The target is an acyl-CoA thioesterase from Bacteroidota.

Target sequence (residues written without a prefix): MKSASDIFRHKSKIEIRFADIDAFNHVNNARYLTYFEQARIEYFNEIIGWNYDWSKQGIILARAEIDFIVPVNLNDEVYVHTRCSRLGKKSFDLEYKMTRKDANSEITVCSGKTVMVAFDYEMQKSIEIPDDWKKIIRSHEGMQD

Starting antibody Fv (heavy chain H: and light chain L:, each numbered sequentially): VH: EVKLHQSGAELVNPGASVKISCKAPGYNTTIYRAEWVKQRPGHGLEWIGEIKASDGETNYNEKFKDKATFTADTSSNTAYMQLSSLTSDDSAVYYCAKYYQWYWGQGTTVTVSS VL: DIELTQSPSSMYASLGERVTITCKASQDIYRFLNWFQQKPGKSPKTLIYHSEILSDGVPSRFSGSGSGQDYSLIISSLEFEDMGIYYCLQGYSYPRTFGGGTKLELK

Modelled complex:
Amino acid sequence: MKSASDIFRHKSKIEIRFADIDAFNHVNNARYLTYFEQARIEYFNEIIGWNYDWSKQGIILARAEIDFIVPVNLNDEVYVHTRCSRLGKKSFDLEYKMTRKDANSEITVCSGKTVMVAFDYEMQKSIEIPDDWKKIIRSHEGMQD
Amino acid sequence: EVKLHQSGAELVNPGASVKISCKAPGYNTTIYRAEWVKQRPGHGLEWIGEIKASDGETNYNEKFKDKATFTADTSSNTAYMQLSSLTSDDSAVYYCAKYYQWYWGQGTTVTVSS
Amino acid sequence: DIELTQSPSSMYASLGERVTITCKASQDIYRFLNWFQQKPGKSPKTLIYHSEILSDGVPSRFSGSGSGQDYSLIISSLEFEDMGIYYCLQGYSYPRTFGGGTKLELK
């Protein structure tokens, strides 16, 4: 049984680097934003594909929320699951669930949300989310309008 | 129409190996997951497997796990499939495609001489 | 493995006719269903991905629908260039699997 509203359909493997580790032998809290950035770039490039000129239009981070649940170590095998949970007019929410693989299971070690804004780099202003993006994201996430 | 570029046709002896390349067109295009597909003359399409280029994770069809090996080079935006220990049953057209949208390559014909 | 049952296996249709091809999955595939067209000697060409998204450059007379186990490809008004073989593919689960194909011929 699967719930459309709670299902993650995109998964990114994250490489923990030695430089990410703080003096307490855990991933520095600021580094999680970099992991989420990697995951959302992969999410967007995969599902939107190549039919868009990323040099002209893209997304800008407006807000981030992060819950640190279980500390992450250098040798942990971790993934970030990404979904779009809200589509607005110019902004949308991405949710992230970071997991650590333990033998035959995955446990949630971090969760987060970012508010993203569609942006035109030539005009230097926010724009309405392109209709093609909205159609694809709605279909991928199983959203109803 | 977006198309991937594959390396050219191969004529090889039984027991040999071939390596097929698959490259995204132009700049600003990235293959995150490449799919590999086999089609023998008069037959349907057969999935060989997938490589996620960003981290090297692979998923092979059990039928092909001892036949095919996937690699990827993110700096050149190119995915590769090596076919080993070739037999006449391996004579086919091999396609690559980008996962999600399934932009297809033009195909690479491999002919294993008898 | 997820089986895809494509219907019909072949058909004849007239220019301007509405054509419907179906693909039934052996389990829920959550709209990870793609439609391809293949002409003799050519690579497959994606028409529809993720059940309903029209691929770039594909004429608007093509459309897709469905969810769960049941999916359809529709050509609203058949044109001569639409002759060929149509395949469905599920991208939800490993291994990826194809339908058996539907050969579409001009009446």

All structures and binding effects described here are predicted by computation, and none has been measured in a laboratory.

## Mutant 1

H:Q101 in CDR-H3 hydrogen-bonds to the backbone of E46 and I47, while framework residue L:Y49 grazes I47 and I136. What do H:Q101Y and L:Y49W do together?

Prediction: The pair is expected to hurt badly, leaving no reliable pose. Tyrosine may be unable to replace the amide's hydrogen bonds, or tryptophan may crowd the interface. The starting antibody remains the working design.

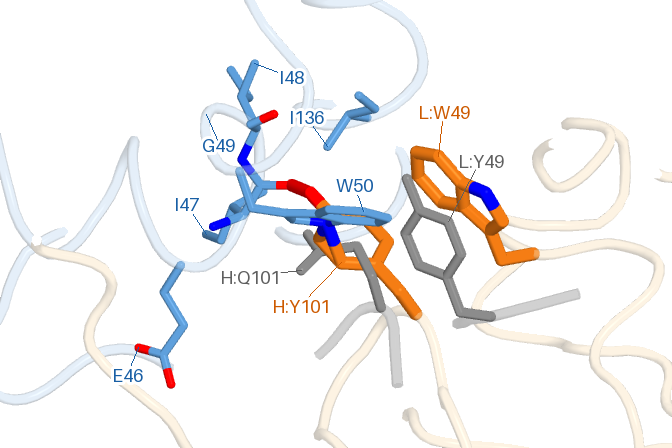
H:Q101Y and L:Y49W near E46, I47 and I136, with old side chains gray, new ones orange and target residues blue. Dashes in these pictures mark polar contacts in a single prediction; the text follows the consensus of the predictions, so the two can differ.

## Mutant 2

H:T29 in CDR-H1 rests against W50, a target loop residue. What if H:T29V accompanies H:Q101Y, which again removes the amide bonded to E46 and I47?

Prediction: Predicted affinity decreases sharply, with no dependable pose, and neither change is kept. Suspicion falls on H:Q101Y, shared with mutant 1, though it is never tested alone.

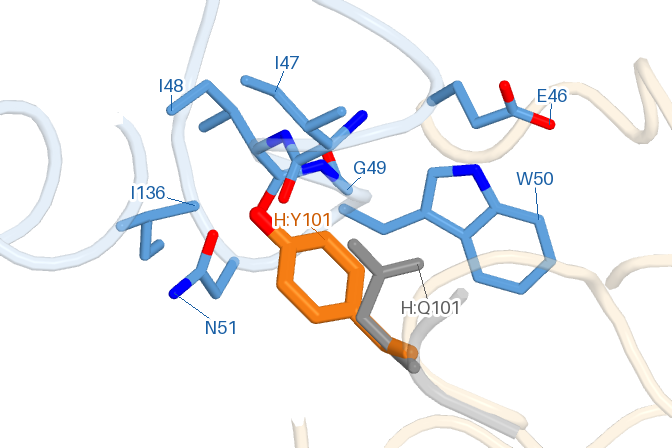
H:Q101Y, laid onto the earlier pose, near E46, I47 and W50.

## Mutant 3

H:Y32 in CDR-H1 lies against the helical residues E42 and N45 and hydrogen-bonds to N45. L:Y30 in CDR-L1 has no lasting target contact. How do H:Y32A and L:Y30F fare?

Prediction: This mutant is predicted to bind far more weakly and is dropped. Its placement is uncertain, but losing the ring that covers the helix seems a likelier cause than losing the hydroxyl of L:Y30.

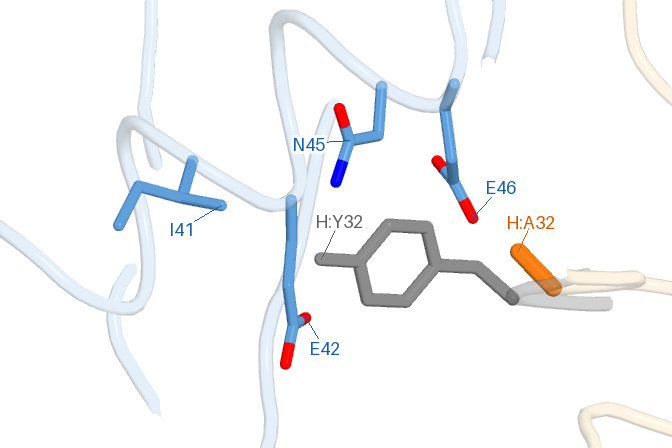
H:Y32A beside E42, N45 and E46.

## Mutant 4

L:Y92 in CDR-L3 makes no steady contact with the target. Does removing its hydroxyl with L:Y92F matter?

Prediction: Predicted affinity is essentially unchanged, and the working design stands. Phenylalanine also stays clear of the target, so the hydroxyl appears dispensable. Elsewhere, L:R31 loses its hydrogen bond to the S139 backbone at no evident cost.

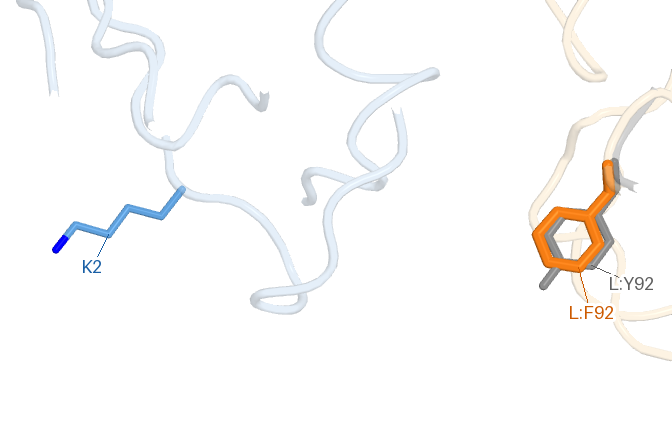
L:Y92F, shown with target residue K2.

## Mutant 5

H:T29 is one of several heavy-chain residues surrounding W50. What is the effect of H:T29L alone?

Prediction: The change is computed to be strongly unfavorable, yields no trustworthy pose, and is discarded. Leucine, like the valine in mutant 2, lacks threonine's hydroxyl. The site may need that small polar side chain to shape the loop around W50.

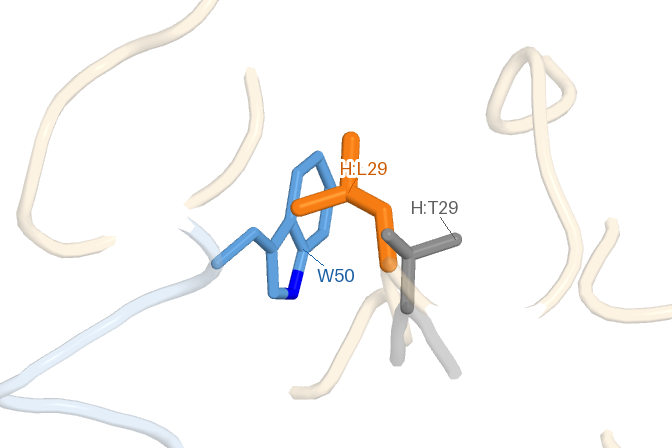
H:T29L beside W50, laid onto the earlier pose.

## Mutant 6

H:Y103 in CDR-H3 also presses against W50, whereas L:Y30 has no stable partner on the target. What follows from H:Y103W with L:Y30Q?

Prediction: The combination is predicted to impair binding severely and is set aside. No convincing pose emerges. A larger ring may not fit beside W50, although L:Y30Q could contribute.

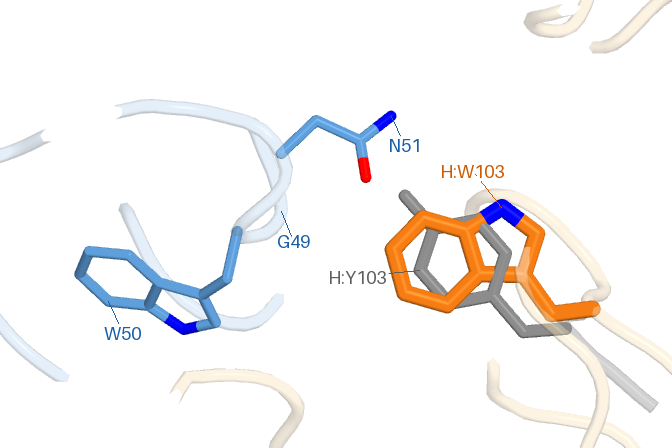
H:Y103W near G49, W50 and N51.

## Mutant 7

H:R33 in CDR-H1 forms a salt bridge with E46. What happens with H:R33L?

Prediction: This single change is expected to hurt greatly, so arginine stays. The complex cannot be placed with confidence. Leucine offers neither charge nor hydrogen bonds, and probably leaves the E46 carboxylate without its partner.

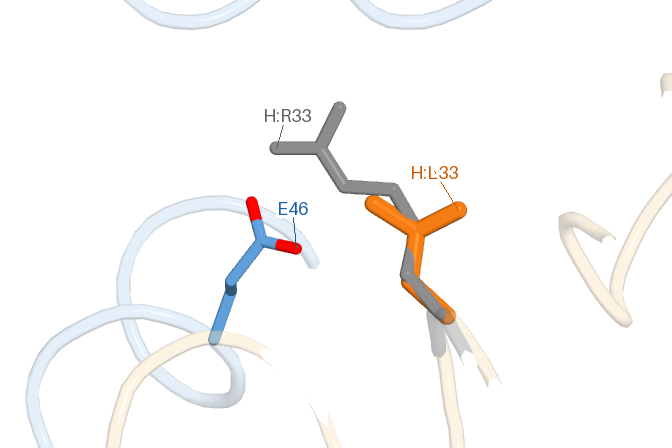
H:R33L and E46, with the mutant laid onto the earlier pose.

## Mutant 8

L:D56 in CDR-L2 touches and hydrogen-bonds to the loop residue N51. L:G91 in CDR-L3 has no steady target contact. How does the antibody respond to L:D56V and L:G91Y?

Prediction: The pair is predicted to improve binding and becomes the working design. L:V56 still packs against N51, without the hydrogen bond, and L:Y91 makes no lasting contact. Meanwhile H:Y32 gains contact with E46, and H:K98 bonds to the N45 backbone. The benefit may be indirect, through better seating of the heavy chain, and cannot be assigned to either change.

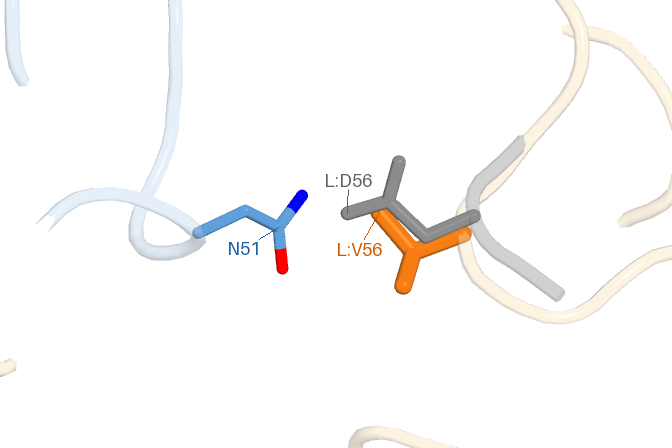
L:D56V beside N51.

## Mutant 9

L:F32 in CDR-L1 sits against R9 and H140. What does adding a hydroxyl with L:F32Y do?

Prediction: Predicted affinity increases, and the change is carried forward. The tyrosine only brushes R9 and H140, so its own contacts do not explain the gain. L:E52 now packs against S139, which suggests a small adjustment of the light chain along that helix.

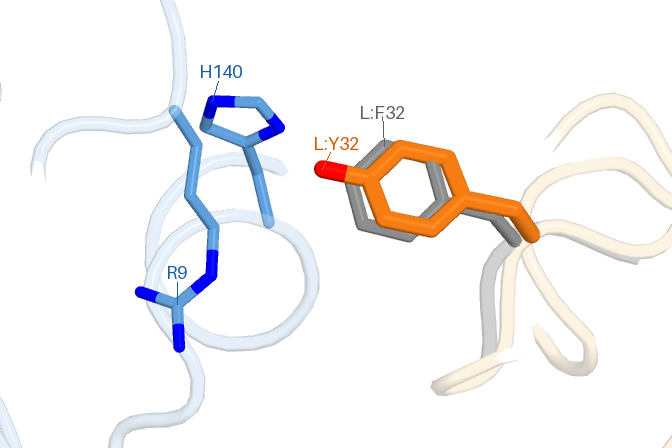
L:F32Y near R9 and H140.

## Mutant 10

H:Y32 now covers E42, N45 and E46. H:Y100 in CDR-H3 contacts E46, I47 and H140, and hydrogen-bonds to H140. What comes of H:Y32S with H:Y100I?

Prediction: The mutant is predicted to bind much more weakly and is not kept. The pose shifts: H:S32 touches E46 and bonds to its backbone, while H:I100 lies against I136 and H140. H:Y99 picks up a hydrogen bond to H140, but H:P25 leaves W50, H:D55 leaves K13, and H:K98 loses its bond to N45. The smaller side chains probably cannot span the surface that the tyrosines covered.

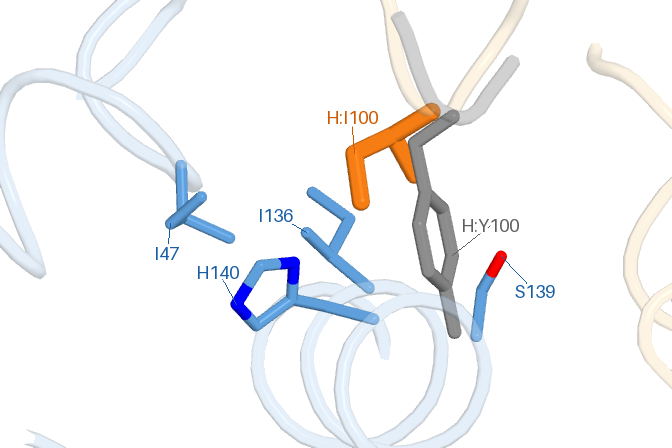
H:Y100I near I47, I136 and H140, with the old binder laid onto the new pose.

## Mutant 11

H:S54 in CDR-H2 only just reaches E42, and L:I29 in CDR-L1 has no regular target contact. What is the result of H:S54R plus L:I29V?

Prediction: Together they are expected to help, and both enter the working design. H:R54 packs against Q38 and forms a salt bridge with E42, while L:V29 stays off the target. A long cation reaching an acidic helix face is the likely explanation, though the changes are not tested separately.

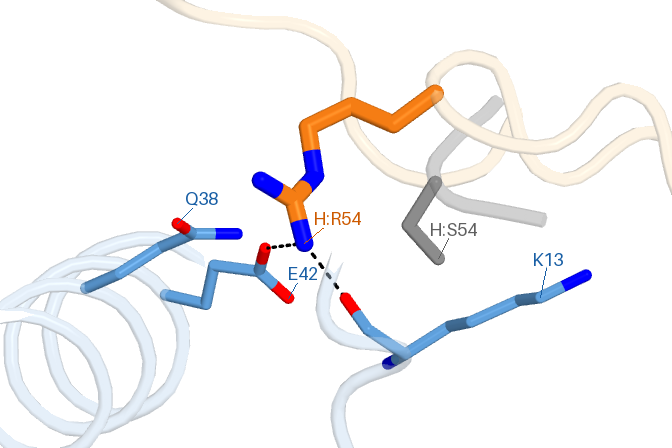
H:S54R near K13, Q38 and E42.

## Mutant 12

H:I31 in CDR-H1 leans on W50, and L:Y30 still lacks a steady contact. Where do H:I31S and L:Y30H lead?

Prediction: The pair is computed to be roughly neutral and is not adopted. Neither new residue holds a target contact. H:Y32 trades E42, N45 and E46 for W50, perhaps compensating for the missing isoleucine, and H:V2 gains contact with N51.

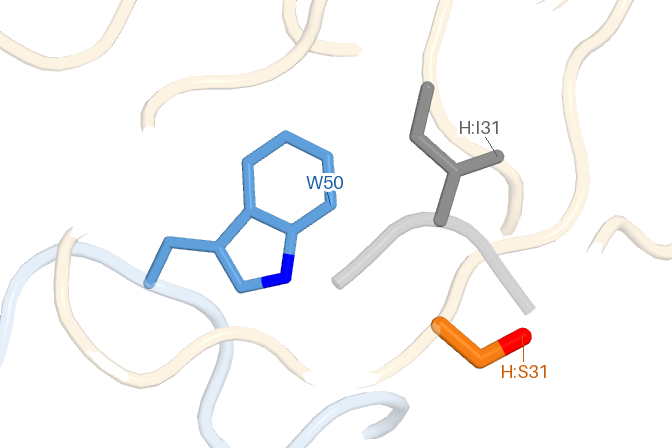
H:I31S beside W50.

## Mutant 13

H:Y100 bridges E46 and I47 on one helix and H140 on another. What if H:Y100N is combined with L:Y30G, at a position without steady contact?

Prediction: Predicted affinity decreases steeply, so the working design is retained. H:N100 bonds to the E46 backbone but loses I47 and H140, and L:G30 makes no contact. Despite new contacts from H:K98 to N45 and H:Q101 to G49, the H:R54 salt bridge disappears, as do links from H:Y32 and H:K98 to E46. Like isoleucine, asparagine seems unable to replace the ring and its hydroxyl, though glycine could also loosen CDR-L1.

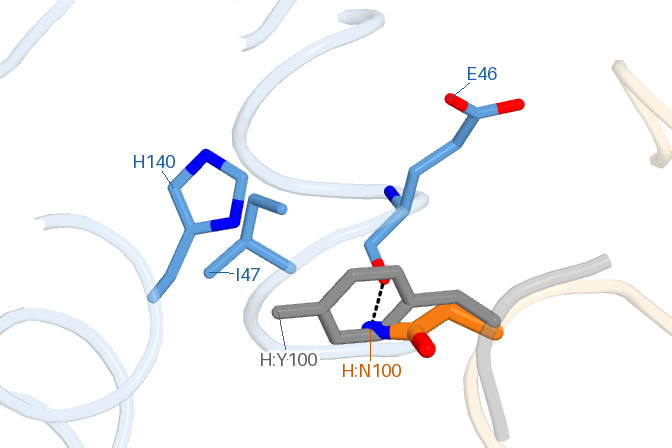
H:Y100N near E46, I47 and H140.

## Mutant 14

H:R54 contacts Q38 and pairs with E42, while L:Y49 lightly touches I47, I48 and I136. What do H:R54K and L:Y49D bring?

Prediction: They are computed to be highly unfavorable, give no credible pose, and are left behind. Lysine keeps the positive charge, and even serine was tolerated there, so an aspartate beside the target's isoleucines is the stronger suspect.

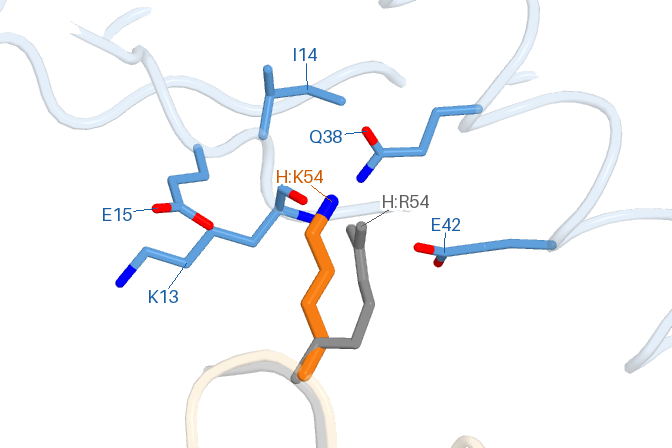
H:R54K, laid onto the earlier pose, near K13, Q38 and E42.

## Mutant 15

H:K98 in CDR-H3 hydrogen-bonds to the backbone of N45 and E46 and lies along W50. L:Y49 skims the nearby isoleucines. How does H:K98Q with L:Y49R perform?

Prediction: The pair is predicted to impair binding heavily and is not retained. The pose is unresolved. Neutral glutamine may suit the carbonyls near the helix end less well than lysine, and arginine may sit poorly beside a nonpolar patch.

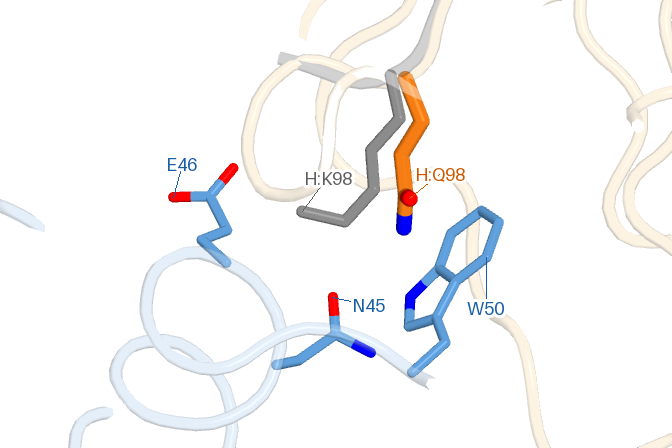
H:K98Q near N45, E46 and W50, laid onto the earlier pose.

## The final design

Mutant 11 is the best overall, carrying H:S54R, L:I29V, L:F32Y, L:D56V and L:G91Y. It is predicted to bind far more tightly than the starting antibody, with a confidently modelled interface.

Final sequence: VH: EVKLHQSGAELVNPGASVKISCKAPGYNTTIYRAEWVKQRPGHGLEWIGEIKARDGETNYNEKFKDKATFTADTSSNTAYMQLSSLTSDDSAVYYCAKYYQWYWGQGTTVTVSS VL: DIELTQSPSSMYASLGERVTITCKASQDVYRYLNWFQQKPGKSPKTLIYHSEILSVGVPSRFSGSGSGQDYSLIISSLEFEDMGIYYCLQYYSYPRTFGGGTKLELK

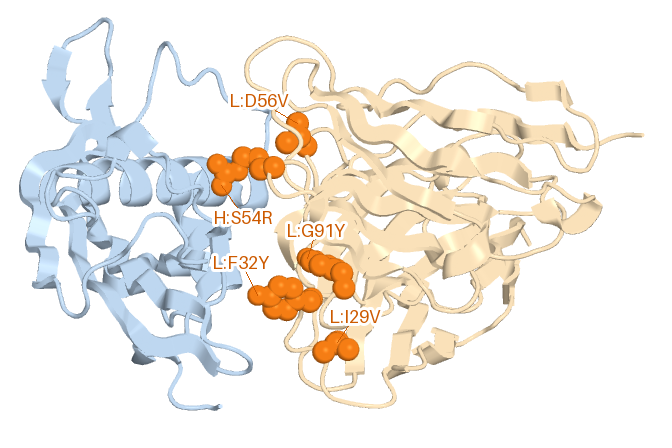
The final complex, with the target pale blue, the binder pale orange and the side chains that differ from the start as orange spheres.

## What this target wants

The predictions favor positive charge facing the acidic helix: H:R33 for E46 and, probably, H:R54 for E42. They also favor keeping H:K98 and H:Q101 as donors to the backbone from N45 to I47, and tyrosines at H:32 and H:100, the latter reaching across to H140.

W50 appears to want a close-fitting pocket, built from heavy-chain framework residues together with H:T29, H:I31, H:K98 and H:Y103, although H:I31 can be spared. On the light chain, L:R31, L:H50, L:E52 and L:I53 meet the helix around S139. Tyrosine is favored over phenylalanine at L:32, and L:V56 with L:Y91 is favored as a pair.

The clearest changes to avoid are leucine at H:29 or H:33, each computed to be very damaging alone. Evidence from paired changes also argues against shrinking H:Y32 or H:Y100, enlarging H:Q101 or H:Y103, neutralizing H:K98, and putting charge or extra bulk at L:Y49.